# Reviewing a minibinder interface on SAS2460

A phenylalanine stands at the centre of this site on SAS2460, a UPF0291 protein from Staphylococcus aureus, where all three helices of a 75-residue minibinder meet it. To one side lie a target loop and the helix after it; to the other, helices that mix hydrophobic and polar residues.

Target sequence: MKILDRINELANKEKVQPLTVAEKQEQHALRQDYLSMIRGQVLTTFSTIKVVDPIGQDVTPDKVYDLRQQYGYIQN

Starting binder: SLIEEIERNLDIFEDQITSPEAELQLIKIKKLFEQIYEQYKIVQEQVKTSGPSERSLKLTKRFNRLIVKFIDMLQ

This is the structural model for those sequences.
Amino acid sequence: MKILDRINELANKEKVQPLTVAEKQEQHALRQDYLSMIRGQVLTTFSTIKVVDPIGQDVTPDKVYDLRQQYGYIQN
Amino acid sequence: SLIEEIERNLDIFEDQITSPEAELQLIKIKKLFEQIYEQYKIVQEQVKTSGPSERSLKLTKRFNRLIVKFIDMLQ
Repeated sequence: MKILDRINELANKEKVQPLTVAEKQEQHALRQDYLSMIRGQVLTTFSTIKVVDPIGQDVTPDKVYDLRQQYGYIQN
Repeated sequence: SLIEEIERNLDIFEDQITSPEAELQLIKIKKLFEQIYEQYKIVQEQVKTSGPSERSLKLTKRFNRLIVKFIDMLQ
């Protein structure tokens, strides 16, 4: 994960000296990109679930079915 | 299980993040995911203890609302 390498590099630099404005903007963007990747991984996982109520009926939310079209086909 | 896999990935990410801003966003994600898991356990325990019931169906509806809320937060 090259994005994590750069995030860690900027964080380590910040421990010993202030980051420039450009570096802070890059740091923020990289962290948001990484959080977006984590969100995508979780959404992909949740696209694969099925919710069955205690009496045996499929009550999987429509949102999960929507996710299956967007994420589940590609990775799972 | 898928729940354990998600928890592992969130823990790995948390260990790699040193930014307060990114950490706060990760905490929100992790906290809501934990609420979903706890609600799942509540439903399973209610069904295990008392069998299928109107209460277990209501608890399942809450579980579904948490799932939708989580998906909306992540999108």

All structures and binding effects described here are predicted, and none is measured. Each trial makes its swaps on the current lead, initially the starting binder.

## Helix 3 and the flanks of the site

Trial 1 makes F63V/N64M. Put simply, the binder is predicted to stick less tightly. Its Phe63 rests against target Val51, a contact the smaller valine loses. Methionine still meets target Pro61 but gives up the hydrogen bond from binder Asn64 to the backbone of target Val59. Either loss could matter.

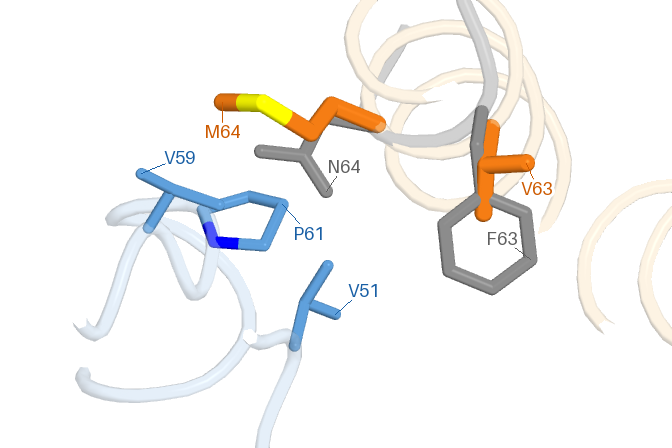
F63V/N64M beside target Val51, Val59 and Pro61, with old side chains gray, new ones orange and target residues blue. In every panel, a dashed line is a polar contact in that particular model; a bond that most other predictions lack is treated as absent in the text.

In trial 2, adding Q16S/S56L is expected to make binding far weaker. Binder Gln16 lies against target Leu4 and hydrogen-bonds to target Asn8, while binder Ser56 meets target Pro54. The variant cannot be placed reliably, so lost reach at 16 and crowding at 56 are only possibilities.

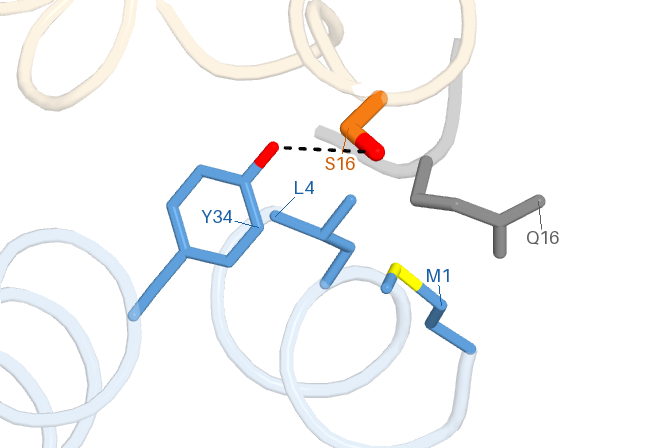
Q16S with target Met1, Leu4 and Tyr34, the old binder laid onto the new pose.

Trial 3 introduces T60L/V68I/I71L. Binding-wise, the prediction is severely impaired. The original helix 3 residues meet the target at Asp53, Pro61, Lys63 and Leu67. Two of the swaps are conservative, while T60L puts a larger, nonpolar group near an acid, but there is no dependable pose in which to trace the cause.

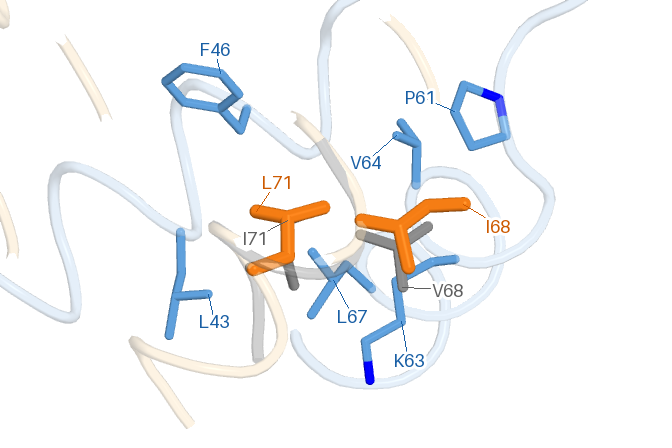
V68I/I71L among target Leu43, Phe46, Pro61, Lys63, Val64 and Leu67.

## Around target Thr45 and Phe46

Trial 4, I6L/I17V/S56F, is predicted to make the binder stick less tightly. In the current lead, Ile6 covers target Thr45 and the central Phe46, and Ile17 touches target Ile7. The new contacts are uncertain. As in trial 2, binder Ser56 grows bulkier, which hints at limited room beside target Pro54.

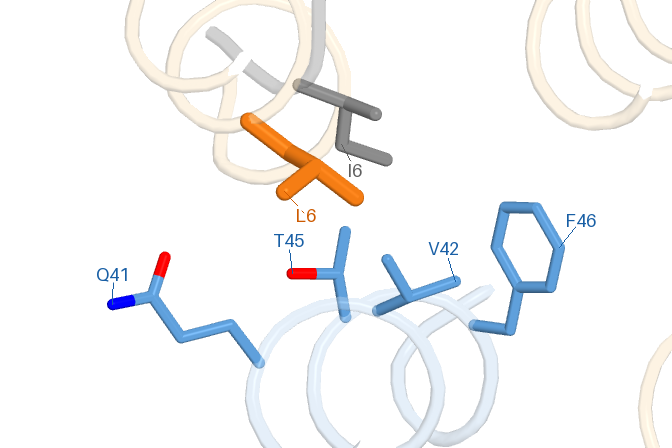
I6L near target Gln41, Val42, Thr45 and Phe46.

Trial 5 adds L2F/I6F, and predicted binding is about the same. Binder position 2 extends its reach from target Thr45 to Phe46 and Ile49, while position 6 keeps target Phe46 and trades Thr45 for Val42. Helix 1 seems to accommodate these rings without net benefit, and they are not kept.

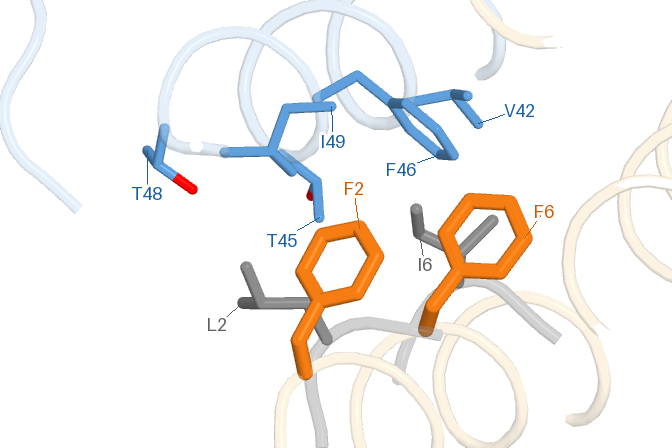
L2F/I6F against target Val42, Thr45, Phe46 and Ile49.

Trial 6 is the L26V/T60W/Q75R variant, whose computed binding is greatly impaired. Beforehand, binder Leu26 grazes target Leu35, binder Thr60 meets target Asp53, and binder Gln75 lies on target Leu43. No trustworthy pose emerges afterwards. A larger residue at 60 is shared with trial 3, making it a suspect.

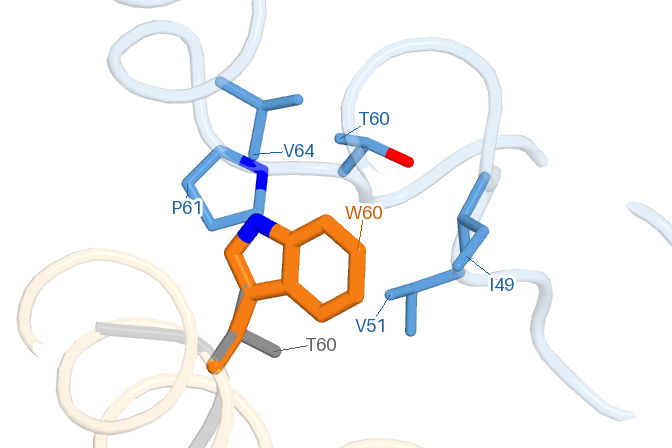
Binder T60W with target Ile49, Val51, Pro61 and Val64, the old binder laid onto the new pose.

Trial 7 makes F33W/I67L. Put simply, the modelled grip loosens. Both positions still touch target Phe46, but binder residue 67 shifts from target Ile49 to Pro61, and binder Ile6 loses target Phe46. The bigger ring or the altered branching may disturb how the helices share that residue. The starting binder remains the current lead.

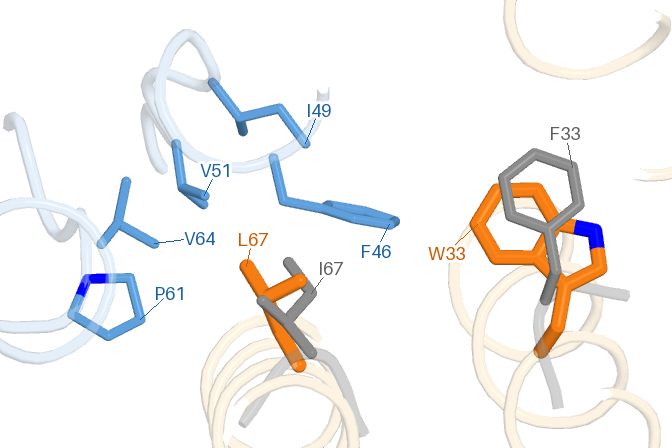
F33W/I67L around target Phe46, Ile49 and Pro61.

## The binder's first loop and the target loop at Pro54

In trial 8, adding I3L/S19D is expected to make binding far tighter. Binder position 3 has no steady target contact before or after. At 19, serine's hydrogen bond to target Arg31 becomes a salt bridge, and the aspartate also touches target Ile7. Next door, binder Thr18 gains hydrogen bonds to target Asn8. Charge pairing is the likelier explanation, though the swaps are not tested apart. Both enter the current lead.

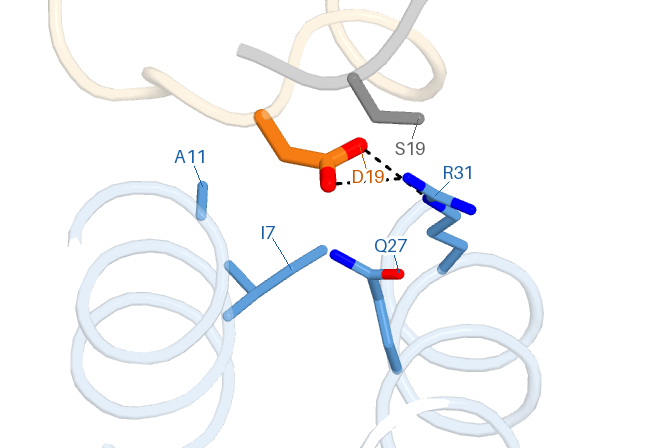
S19D beside target Ile7, Ala11, Gln27 and Arg31.

Trial 9 introduces T18H/P20F/I71T. Binding-wise, it is predicted to be heavily impaired. Histidine loses the hydrogen bonds to target Asn8, and binder Phe20 finds no steady partner. At 71, a smaller, polar threonine stays among target Leu43, Lys63 and Leu67 but loses Val64. The whole pose shifts, and helix 1 gives up contacts with target Thr45 and Phe46, so the cause is hard to localize.

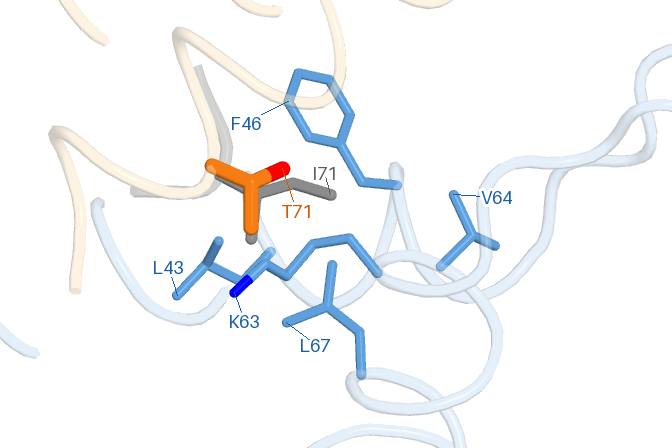
I71T among target Leu43, Phe46, Lys63, Val64 and Leu67.

Trial 10, E5K/Q46E/L57F, is predicted to make the binder stick slightly more tightly. Binder positions 5 and 46 make no lasting target contact. At 57, leucine covers target Asp53 and Pro54, and phenylalanine reaches Ile55 as well. A broad ring plausibly suits this proline-containing loop, although the charge changes may contribute. All three swaps are carried forward.

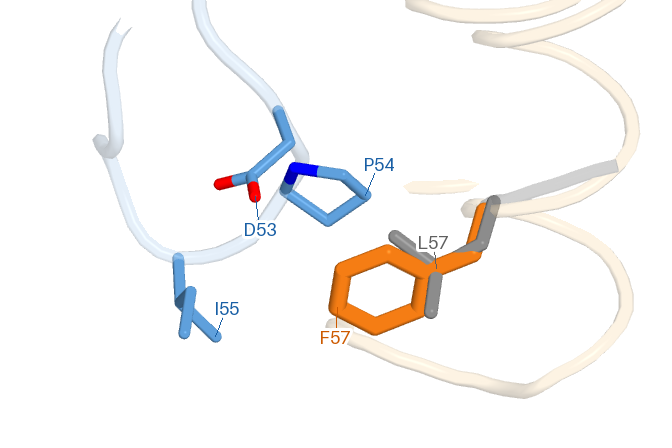
L57F against target Asp53, Pro54 and Ile55.

Trial 11 adds D19S/N64V, and binding is expected to be far weaker. Serine only brushes target Arg31, with the salt bridge gone. Valine keeps target Pro61, but its side chain cannot hydrogen-bond to the backbone of target Val59. Polar links disappear on both flanks, and either loss could contribute.

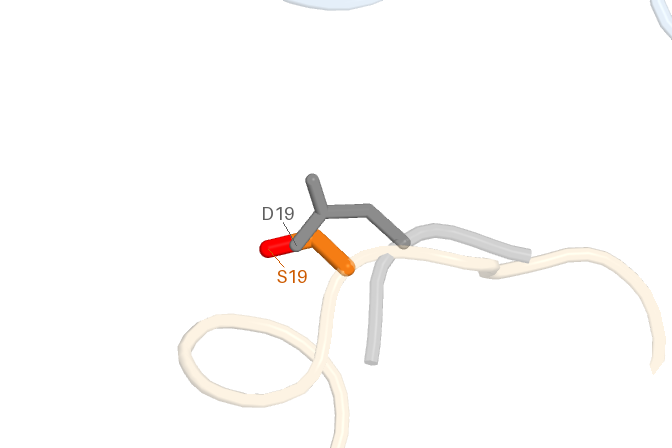
D19S with the old binder laid onto the new pose and no target residue close enough to draw.

## The hydrophobic middle

Trial 12 is the Q25V/I36F/F70H variant, whose predicted binding is essentially unchanged. Binder residue 25 stays on target Leu35. The new Phe36 adds target Ile49 to its contact with Phe46, while binder His70 keeps target Phe46 but loses Val42. Gains and losses may cancel, and the current lead stays.

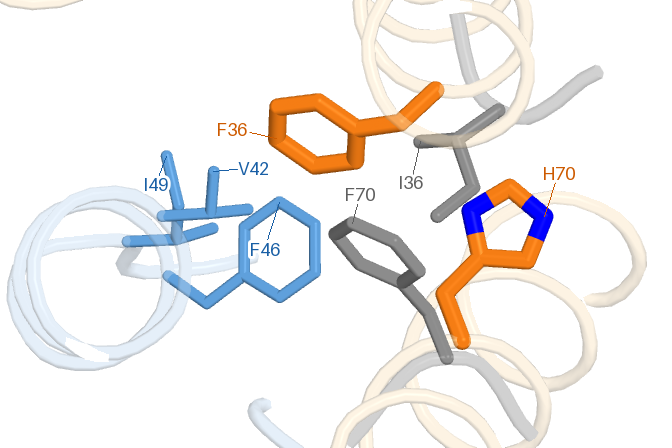
I36F/F70H around target Val42, Phe46 and Ile49.

Trial 13 makes V68T/F70L/I71L. Put simply, the binder is modelled to stick much as before. Its residue 68 loses target Lys63 and scarcely reaches Pro61, residue 70 loses target Val42, and residue 71 trades target Leu43 for Phe46. None is kept. The tolerance of I71L here suggests that the other swaps mattered more in trial 3, though the background differs.

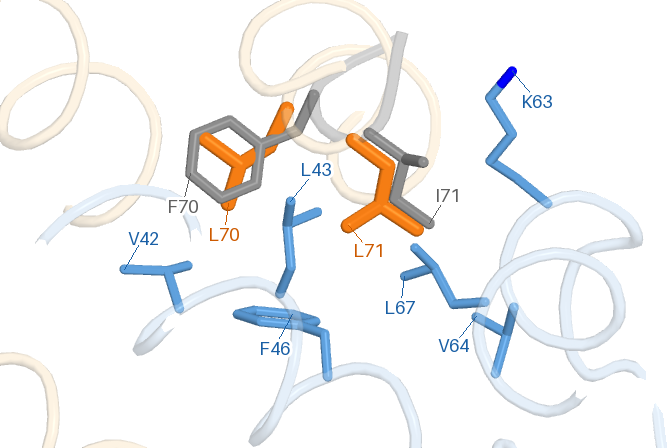
F70L/I71L among target Val42, Leu43, Phe46, Lys63, Val64 and Leu67.

## Target Asn8, Arg31 and Arg39

In trial 14, adding I6V/T18D/Q25E is expected to make binding tighter. Binder Asp18 keeps the backbone hydrogen bond to target Asn8 and exchanges the side-chain bond there for one to Asn12. Binder Glu25 still lies on target Leu35 and forms a salt bridge with Arg39. Binder Val6 holds target Thr45 but loses Phe46. The new polar pairings probably outweigh that loss, and all three swaps join the current lead.

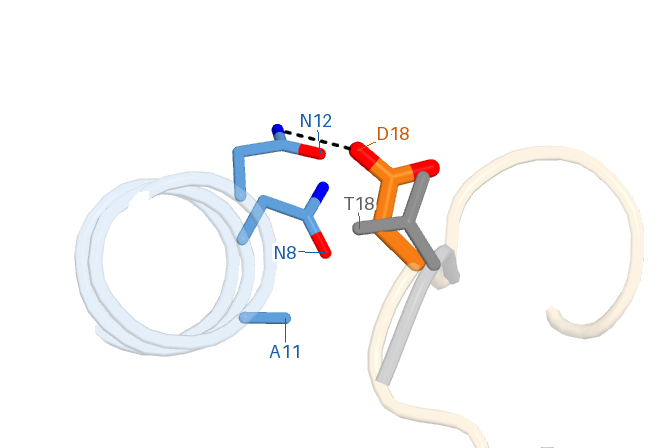
T18D beside target Asn8, Ala11 and Asn12.

Trial 15 introduces D19S/F57K/T60K. Binding-wise, the computed result is strongly impaired. Binder residue 19 falls back from a salt bridge to a hydrogen bond with target Arg31, and Lys57 lets go of target Asp53, Pro54 and Ile55. Binder Lys60 gains a salt bridge to target Asp53, which threonine only skims, but this apparently cannot compensate.

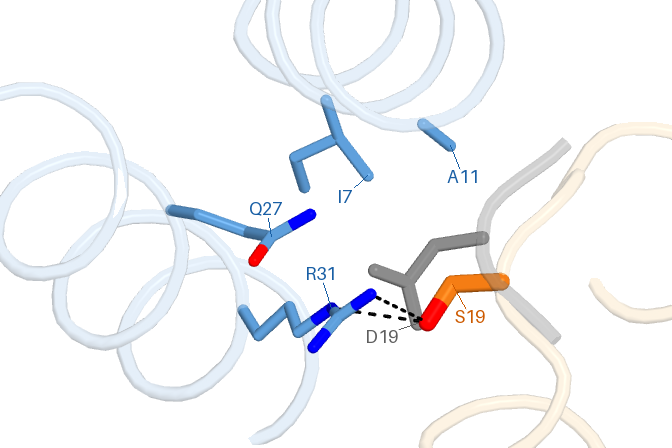
D19S near target Ile7, Ala11, Gln27 and Arg31.

Trial 16, D19S/A22T/F57Q, is predicted to make the binder stick less tightly. Binder Thr22 settles against target Arg31 and Tyr34, where alanine makes little contact. However, binder Ser19 loses the bridge to that arginine, and Gln57 hardly reaches target Pro54 and Ile55. The salt bridges of binder Glu21 and Glu25 also vanish, so the added packing seems a poor trade.

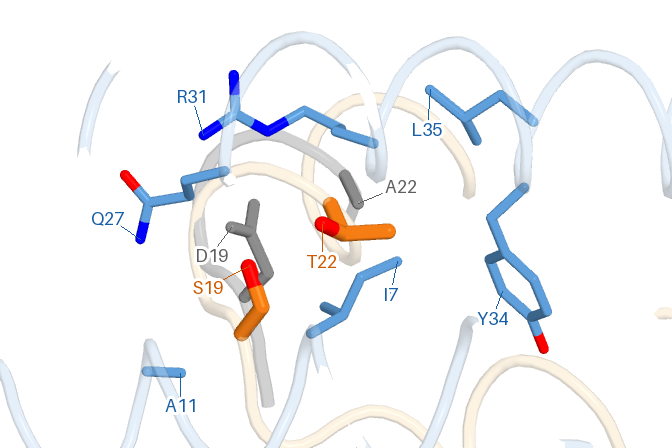
D19S/A22T with target Ile7, Arg31, Tyr34 and Leu35.

## The whole interface

The best design is the one from trial 14, predicted to bind far better than the start and with a confidently modelled interface. It carries I3L/E5K/I6V/T18D/S19D/Q25E/Q46E/L57F.

Final binder: SLLEKVERNLDIFEDQIDDPEAELELIKIKKLFEQIYEQYKIVQEEVKTSGPSERSFKLTKRFNRLIVKFIDMLQ

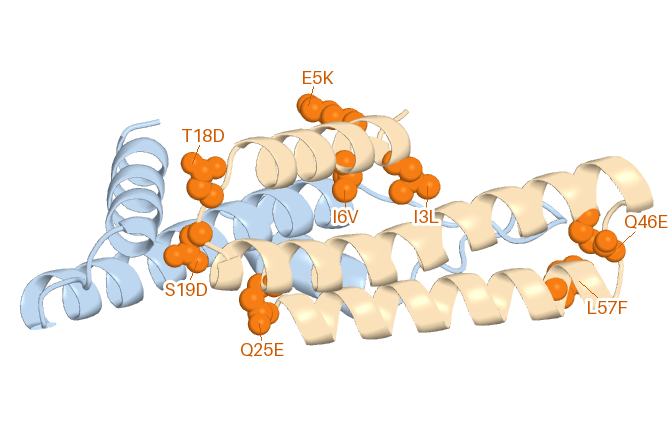
The final complex, with the target pale blue, the binder pale orange and side chains that differ from the start as orange spheres.

The predictions favor a hydrophobic middle with specific polar pairings on either side. Binder Phe33, Ile36, Ile67 and Phe70 surround target Phe46, while binder Ile71 and Leu74 cover target Val42, Leu43, Val64 and Leu67. This region accepts several substitutions, but no trial adding aromatic bulk improves predicted binding.

On the arginine flank, the predictions favor acids: binder Asp19 and Glu21 facing target Arg31, binder Glu25 facing target Arg39, and binder Asp18 beside target Asn8 and Asn12. Asp19 has the best support, since every trial returning it to serine fares worse, though always alongside other swaps. On the opposite flank, they favor an aromatic ring at binder position 57 over target Pro54, and an asparagine at 64 to bond with the backbone of target Val59.

They disfavor polar replacements at binder position 57, nonpolar ones at 64, and larger side chains at 56 or 60. Each of these cautions is inferred from combined swaps, so none is established for that position alone.